Researcher: What stands out at this site is a loop lysine on the target, because several charged residues of the binder crowd around it. The target is a HEAT repeat domain-containing protein from Streptosporangiaceae, and the stretch used here may be only one domain of it.
Target sequence: MEVVKDYPDTRFGVALNKTVPIEVLRELARDKDSRVRSMVAPKNKATADILASLADDEDEGIHQQVAGHTNTPTEVVVPLLEDSWEEVRQMARWNLARRGHSIE
Starting binder, 82 residues: SSLEEAAEKLLAKIRKNKDDEIDLDDIDNEDIQYLIFMVYGPKRLSKGIRFYNRFLRLPSDNNGKVSKEEFKEFLEEILKRR

The predicted pose of the binder on its target:
């Protein structure tokens, strides 16, 4: 609530701050506006629970961001191998490969 | 302005690199995100997010490297849309 006081009343400005508390990011990850949620997914400090919730997002661009994120749990990335967008599938394959995962 | 300062921060990183190519892992993704938001704002943010997603995929498409010229063109494209 107070985190938006110094900007025009948009949650985008809050999401841009590198010092934003994780609890605020968690709240913004559930924002009604997919553009706000897209600002959360790329954050270096986005936690595994935040990224797991975003993996089911209706916005495919957010799926791509989740699929490529270092902090996304492997079990969350694996279902994205079957995502409807080729770009998401490609990112998931790349991320799993760099982690050394073989499906055997 | 804040926009020009953000762009200059990224360009300065390129200038410090002595190779013709840069490792995108050396670029803070949040600096790119900030630049995009400053240009596109709330009304065009979806287009900016597509630019960001394309940038994010570059390591998977290009063995993690992109030329300095390509990165400068990326920054110029963002700035020219403001």
């Amino acid at each position: 609530m107070e985190v938006v006081k110094d900007y025009p009343d948009t949650r985008f400005g809050v999401a841009l701050n590198k010092t934003v508390p994780i609890e605020v990011l968690r709240e913004l990850a559930r924002d009604k506006d997919s553009r706000v949620r897209s600002m959360v997914a790329p954050k270096n400090k986005a936690t595994a629970d935040i990224l797991a919730s975003l993996a089911d997002d209706e916005d495919e661009g957010i799926h791509q961001q989740v699929a490529g994120h270092t902090n996304t749990p492997t079990e969350v990335v694996v279902p994205l191998l079957e995502d409807s967008w080729e770009e998401v599938r490609q990112m998931a394959r790349w991320n799993l490969a760099r982690r050394g995962h073989s499906i055997e | 302005s804040s926009l020009e300062e953000a762009a200059e921060k990224l360009l300065a990183k390129i200038r410090k690199n002595k190779d013709d190519e840069i490792d995108l892992d050396d670029i803070d993704n949040e600096d790119i995100q900030y630049l995009i938001f400053m240009v596109y704002g709330p009304k065009r943010l979806s287009k900016g997010i597509r630019f960001y997603n394309r940038f994010l995929r570059l390591p998977s498409d290009n063995n993690g490297k992109v030329s300095k010229e390509e990165f400068k063109e990326f920054l110029e494209e963002i700035l020219k849309r403001r």
That lysine is K18. What surrounds it?

Modeller: First, a caution: the structures and the effects on binding discussed here are all computed, and none has been measured. In the starting model, binder residues D28 and D31 form salt bridges with target K18, binder E30 packs against it, and binder K9 sits nearby with the same charge. Further along, binder F37 and L45 cover a greasy patch that includes target F12 and M39.

Researcher: Start beside the lysine, then. D31 is on the binder's helix 2. What does the candidate with D31->Y do?

Modeller: Computed binding goes down, so the starting design remains the best design so far. D31 has a salt bridge with target K18, while Y31 can't be placed with confidence, so its new contacts are unknown. A likely reason is charge: tyrosine is normally neutral and can't replace the aspartate's attraction to lysine.

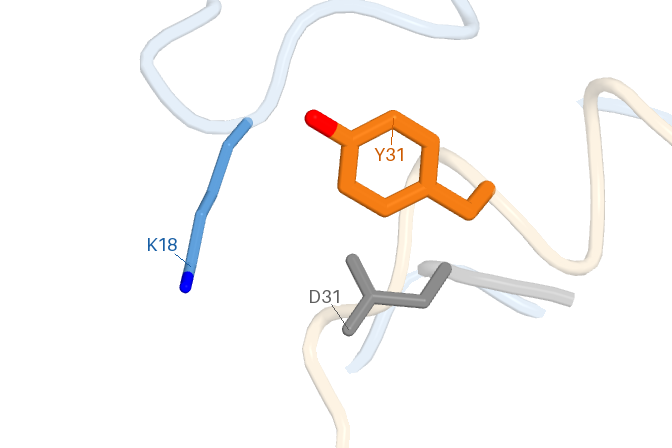
Binder mutation D31->Y near target K18, with the old side chain in gray, the new one in orange and the target in blue. Only one of the repeated predictions is pictured each time, with dashes for its possible hydrogen bonds; a bond that most other predictions lack is treated as absent in the text.

Researcher: Now binder helix 3, at a position with no steady contact to the target. What about D61->R?

Modeller: This candidate outperforms its parent in silico and becomes the best design so far. R61 lightly touches target E87 and Q90, where D61 had nothing lasting. The pose also shifts: binder I49 now packs on target R35, while binder L45 lets go of target M39. Swapping a negative charge for a positive one near E87 plausibly helps.

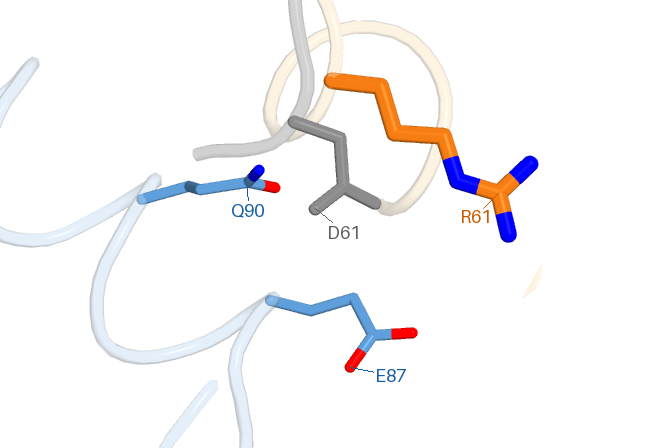
Binder mutation D61->R, with target E87 and Q90 drawn.

Researcher: With R61 in place, take two mutations together: L45->R on helix 3 and N63->Y in a binder loop.

Modeller: That is a large predicted loss, and the R61 design stays in front. L45 packs on target F12 and R35, and N63 makes only slight contact with target W94. Neither replacement is placed confidently. A positive charge brought to a spot beside F12 and R35 is a plausible problem, but the pair can't be split into separate effects.

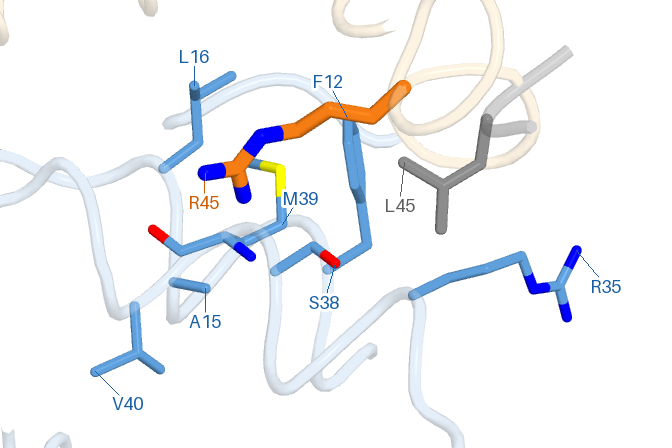
Binder mutation L45->R, with target F12, R35 and M39 among the residues drawn.

Researcher: Next is P59->L, also on binder helix 3.

Modeller: Computed binding is essentially unchanged, so this mutation isn't carried forward. P59 grazes target M91. L59 packs on target W94 instead, and its backbone hydrogen-bonds to the same tryptophan. Binder Q33 also comes to pack on target P42. The contacts look richer, yet they don't explain why no gain follows.

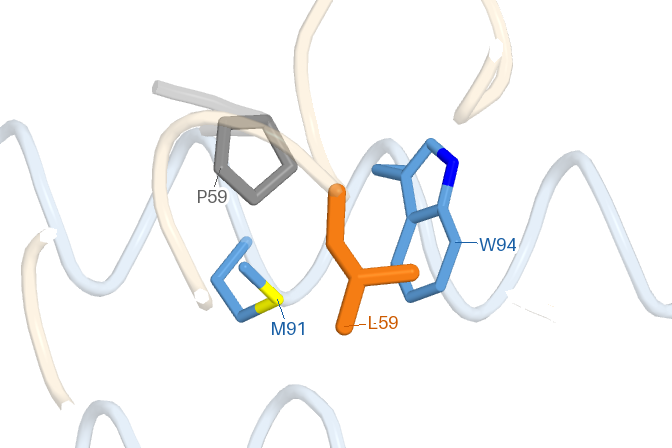
Binder mutation P59->L, with target M91 and W94 drawn.

Researcher: K9, on binder helix 1, sits close to target K18 with the same charge. What does K9->I do?

Modeller: It underperforms in silico, and the best design so far keeps K9. I9 has no steady contact with the target, and binder Q33 stops packing on target L16. Removing a like charge might be expected to help, so the contacts leave this loss unexplained.

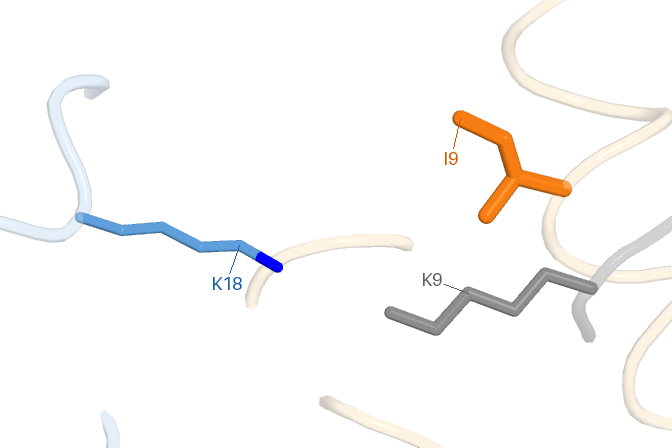
Binder mutation K9->I, with target K18 drawn.

Researcher: And S46->D, on binder helix 3, facing target R35?

Modeller: Computed binding goes down sharply, and the mutation is dropped. S46 only skims R35, and D46 has no reliable placement. An acid near an arginine sounds favorable on paper, so nothing in the contacts accounts for the size of the drop.

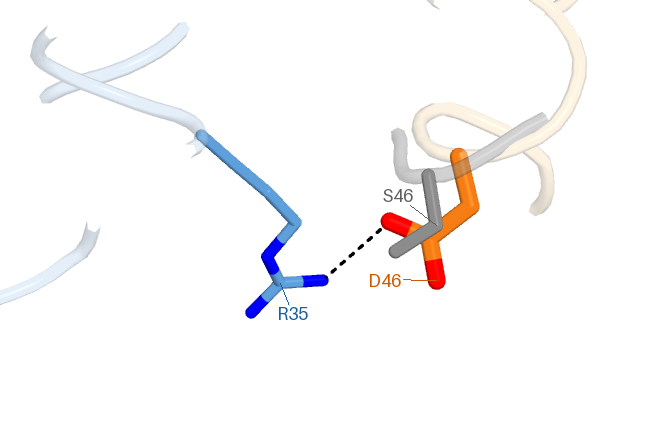
Binder mutation S46->D, with target R35 drawn.

Researcher: Back to helix 2 of the binder. E30 is near two target lysines, K18 and K43. What if E30->K is made?

Modeller: A predicted loss, so E30 stays. The glutamate packs on target K18, K43 and N44, forms a salt bridge with K43, and hydrogen-bonds to both the side chain and the backbone of N44. K30 keeps none of this, and the binder settles in a different pose. Placing a positive charge beside two lysines probably causes repulsion.

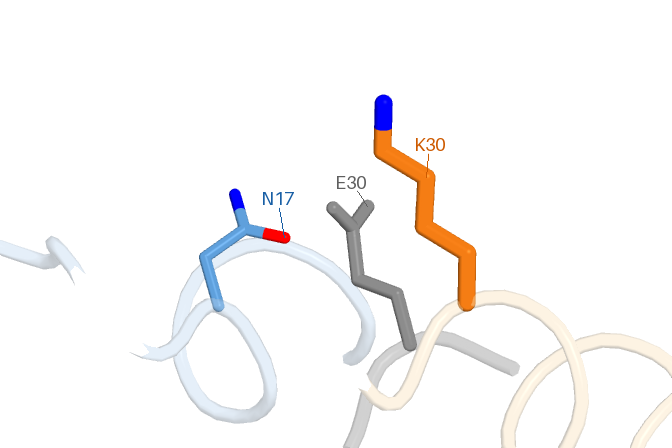
Binder mutation E30->K, with target N17 drawn.

Researcher: The residue just before it, N29, lightly touches target P42. What about N29->M?

Modeller: Computed binding goes up, and the design with both R61 and M29 is now the best design so far. M29 itself has no steady contact with the target. The changes lie elsewhere: binder Q33 packs on target P42, and binder L45 packs on target M39 again. How the mutation brings that about can't be read from the contacts.

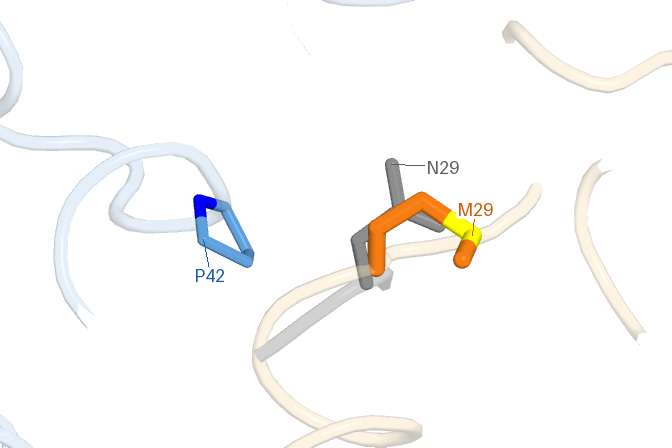
Binder mutation N29->M, with target P42 drawn.

Researcher: On that background, consider a double candidate: L24->V in a binder loop and D31->P on helix 2.

Modeller: It falls far behind in silico, and neither mutation is kept. L24 packs on target M91 and W94; the shorter V24 holds only W94. D31 has its salt bridge with target K18, and P31 has no steady contact. Around them, binder E30 loses its packing on K18 and its hydrogen bond to the N44 side chain, K9 no longer sits near K18, and the backbone of binder N53 gains a hydrogen bond to target Q64. Losing the acid opposite K18 probably contributes, though the share of each mutation is unknown.

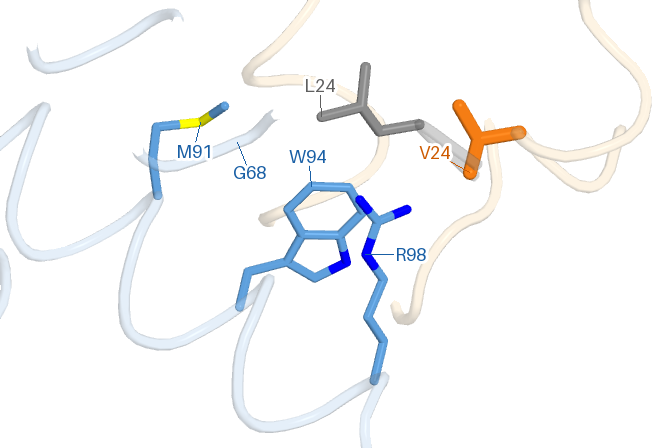
Binder mutation L24->V, with target G68, M91, W94 and R98 drawn.

Researcher: I49, on binder helix 3, packs on target R35 and S38. What happens with I49->E?

Modeller: A large predicted loss; I49 remains. E49 gives up both contacts and ends up near target D59, which carries the same charge, so repulsion is a reasonable inference. Some contacts do appear: binder D28 makes a salt bridge with target K18, binder Q33 hydrogen-bonds to target K43, and binder P42 packs on target Y7. In exchange, Q33 leaves target P42, binder P42 leaves target F12, and L45 leaves target M39.

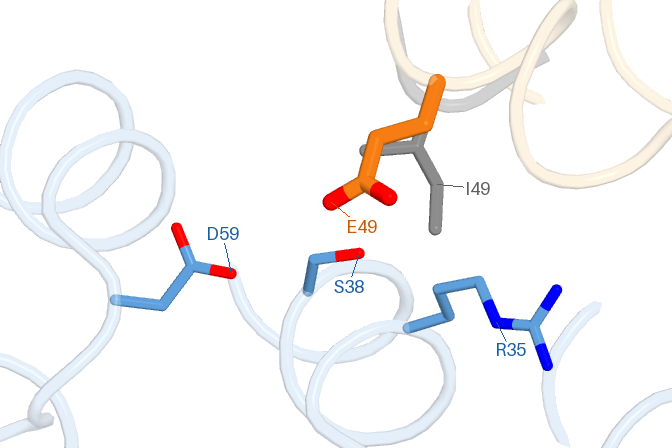
Binder mutation I49->E, with target R35, S38 and D59 drawn.

Researcher: Three mutations at once now: Q33->M and F37->I on binder helix 2, plus P59->V on helix 3.

Modeller: Together they outperform the previous leader in silico, and all three are carried forward. Locally, contacts shrink. Q33 packs on target L16, M39 and P42 and hydrogen-bonds to the backbone of M39, whereas M33 packs only on P42. I37 keeps F37's packing on L16 and M39 but loses F12. V59 has no steady contact, where P59 touched M91 slightly. Elsewhere, binder D23 packs on and hydrogen-bonds to target W94, and binder L24 packs on target G68. Those additions may help, but the gain belongs to the trio, not to any one member.

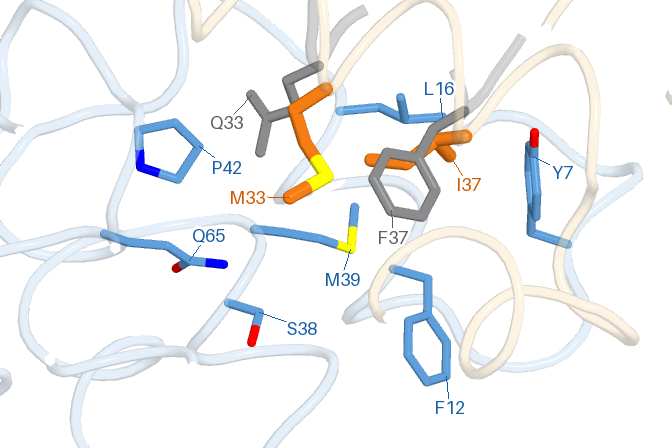
Binder mutations Q33->M and F37->I, with target F12, L16, M39 and P42 among the residues drawn.

Researcher: Another triple, on top of that design: E30->M on helix 2, with L45->P and N53->S on helix 3.

Modeller: Computed binding drops a long way, and the best design so far is unchanged. E30 holds target K18, K43 and N44 through packing, a salt bridge and hydrogen bonds. L45 packs on target F12 and R35, and N53 packs on G61 and hydrogen-bonds to Q65. None of the three replacements has a trustworthy placement. Methionine can't supply glutamate's charge, which may be part of the trouble, but the mutations aren't separated.

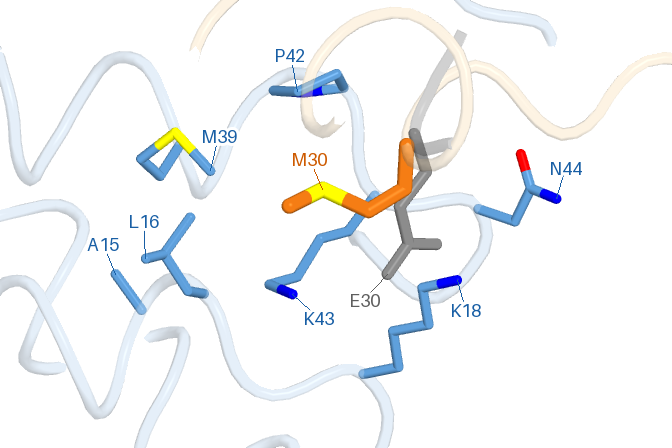
Binder mutation E30->M, with target K18, M39, K43 and N44 among the residues drawn.

Researcher: What about E30->S paired with S60->F, the second on binder helix 3?

Modeller: A large predicted loss again, and both original residues stay. S30 keeps only packing on target K43, without the salt bridge or the hydrogen bonds to N44. S60 packs on target M91 and hydrogen-bonds to the backbone of E87; F60 loses that bond but packs on G68, M91 and W94. New hydrogen bonds run from binder R57 to Q64, and from the backbones of binder N53 and N63 to Q64 and W94. Meanwhile, D23 lets go of W94 and L24 of G68. The missing charge at position 30 is a likely contributor, though not an isolated one.

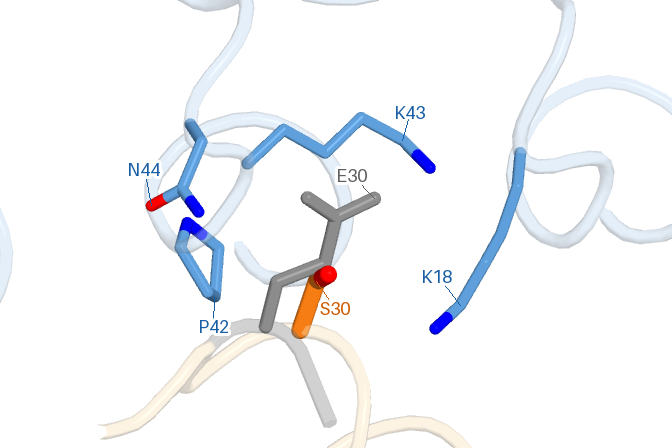
Binder mutation E30->S, with target K18, P42, K43 and N44 drawn.

Researcher: Next, D25->M and D28->L in a binder loop, together with Y52->L on helix 3.

Modeller: This candidate does far worse in silico and is set aside. D25 packs on target T70 and W94 and forms a salt bridge with R98. M25 packs on A97 and R98, with a backbone hydrogen bond to R98, but has no charge to offer. D28 loses its hydrogen bond to N44, and L28 merely brushes T70 and R98. Y52 packs on Q65; L52 has no steady contact. The pose shifts, bringing binder E5 into a salt bridge with K18 and M29 onto M91 and W94, while D23 leaves W94 and L24 leaves G68. Losing two acids near basic and polar residues may matter, but the three effects stay tangled.

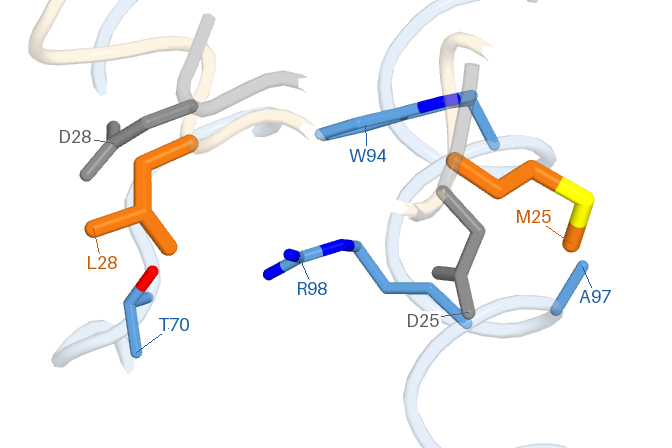
Binder mutations D25->M and D28->L, with target T70, W94, A97 and R98 drawn.

Researcher: Return to position 30 with a single mutation, E30->H.

Modeller: A predicted loss, so the glutamate stays. H30 still packs on and hydrogen-bonds to target N44, but it no longer touches K18 or K43. Binder D28 also loses its hydrogen bond to N44. Histidine lacks the negative charge that pairs with K43, which probably explains at least part of the decline.

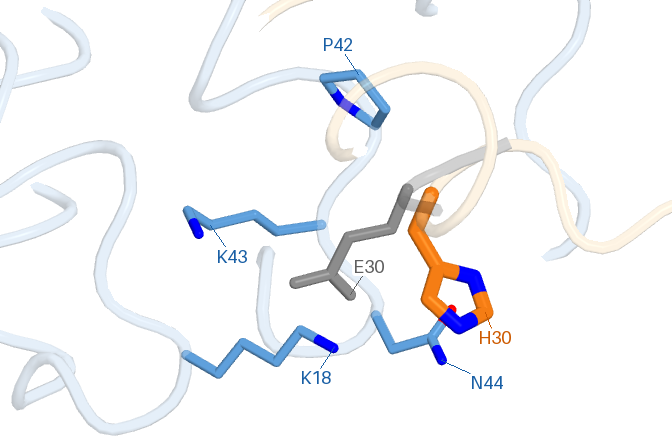
Binder mutation E30->H, with target K18, P42, K43 and N44 drawn.

Researcher: Two on binder helix 3: S46->P and R61->L.

Modeller: Computed binding goes down heavily, and neither is adopted. P46 packs on target R35, which S46 only skims, and the backbone of binder P42 gains a hydrogen bond to R35. R61, by now packing on target E87 and forming a salt bridge with it, gives way to L61, which packs on Q90 instead. D23 also leaves W94, and L24 leaves G68. Leucine can't pair with E87's charge, a plausible cost, but S46->P may matter as much or more.

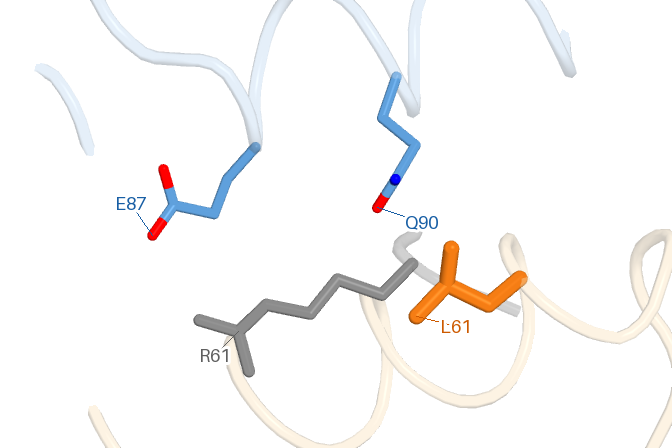
Binder mutation R61->L, with target E87 and Q90 drawn.

Researcher: Then S60->N alone, on the same helix?

Modeller: Binding is predicted to stay level, so the design keeps S60. N60 holds the hydrogen bond to the E87 backbone and adds others, to Q64 and to the M91 backbone, plus one from its own backbone to Q90. It packs on Q90 and M91. Against that, D23 loses W94 and L24 loses G68. These changes may offset one another.

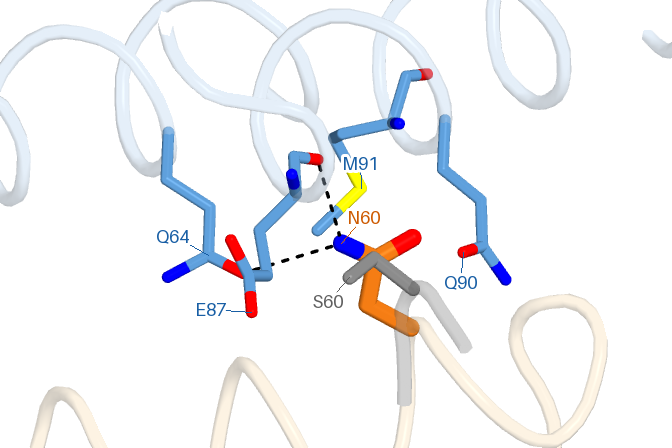
Binder mutation S60->N, with target Q64, E87, Q90 and M91 drawn.

Researcher: And N63->Q, in the loop after helix 3?

Modeller: No real change in computed binding, and N63 remains. Both side chains touch target W94 only faintly, and both are polar and uncharged, which fits a flat result. Nearby, binder R57 picks up packing on target W85, while D25 loses its packing on T70.

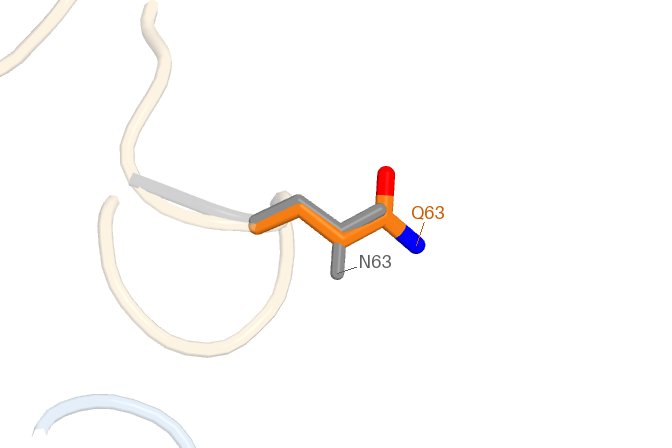
Binder mutation N63->Q, with no target residue close enough to be drawn.

Researcher: One more pair: I37->V on binder helix 2 and P42->E at helix 3.

Modeller: A predicted gain, and both mutations are carried forward. V37 keeps the packing on target L16 and M39, adds Y7, and hydrogen-bonds to Y7 through its backbone. Binder P42 packs on target Y7 and P8; E42 keeps both and adds F12. Its backbone also hydrogen-bonds to the backbone of D6 and to R35, although its charge sits near the like-charged D9. Binder M33 now packs on M39, L45 packs on Y7, and the backbone of G41 hydrogen-bonds to Y7. The broader contact with Y7 may explain the gain, but credit can't be divided between the two.

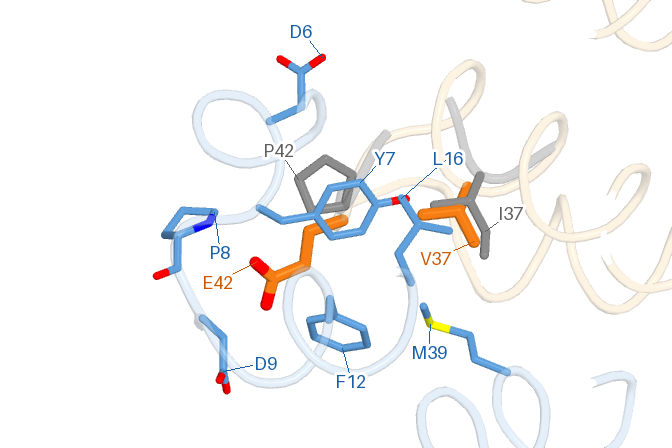
Binder mutations P42->E and I37->V, with target D6, Y7, D9, F12 and M39 among the residues drawn.

Researcher: So which design finishes on top?

Modeller: The one just described. It carries N29->M, Q33->M, F37->V, P42->E, P59->V and D61->R, and its computed binding is far better than the starting design's.
Final binder: SSLEEAAEKLLAKIRKNKDDEIDLDDIDMEDIMYLIVMVYGEKRLSKGIRFYNRFLRLVSRNNGKVSKEEFKEFLEEILKRR

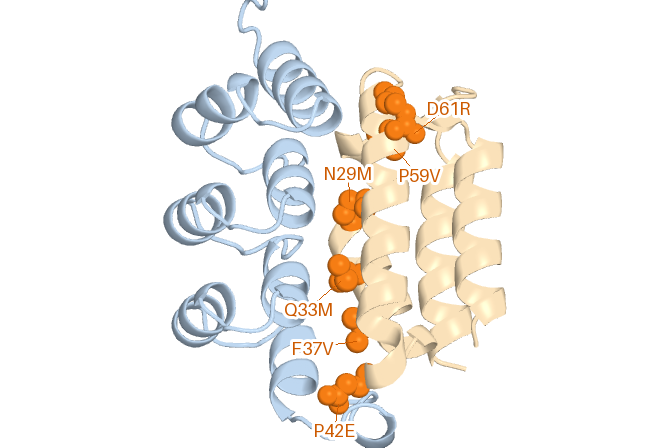
The whole final complex, with the target in pale blue, the binder in pale orange and the side chains that differ from the start shown as orange spheres.

Researcher: What does this target want from a binder, then?

Modeller: The predictions favor acids opposite its lysines. Glutamate at binder position 30 has the firmest support: lysine and histidine each lower computed binding alone, and serine and methionine do so in combinations. Aspartate at 31, facing K18, is backed by the tyrosine result and, less cleanly, by the proline one. D25 and D28 look worth keeping near R98 and N44, but they are only tested together, along with Y52.

Near E87, the preference reverses. Arginine at 61 is predicted to beat aspartate, while leucine there is tested only beside S46->P.

The patch around F12, L16 and M39 appears to want greasy side chains. Isoleucine at 49 clearly outranks glutamate in silico, and leucine at 45 is favored, though both of its replacements come with other mutations. Valine at 37 and methionine at 33 belong to winning combinations, so their own value is uncertain. So does E42, which shows that an acid can be tolerated at this edge, even near D9.

Some positions call for caution without a clear reason: K9 and S46 are best left alone, and M29 helps without steady contact of its own. S60 and N63 tolerate asparagine and glutamine respectively, with no predicted benefit.

What to avoid, on these predictions, is positive or neutral replacements at 30, loss of the acid at 31, and a negative charge at 49. Extra contacts alone are a poor guide: P59->L and S60->N both add some, and neither moves computed binding.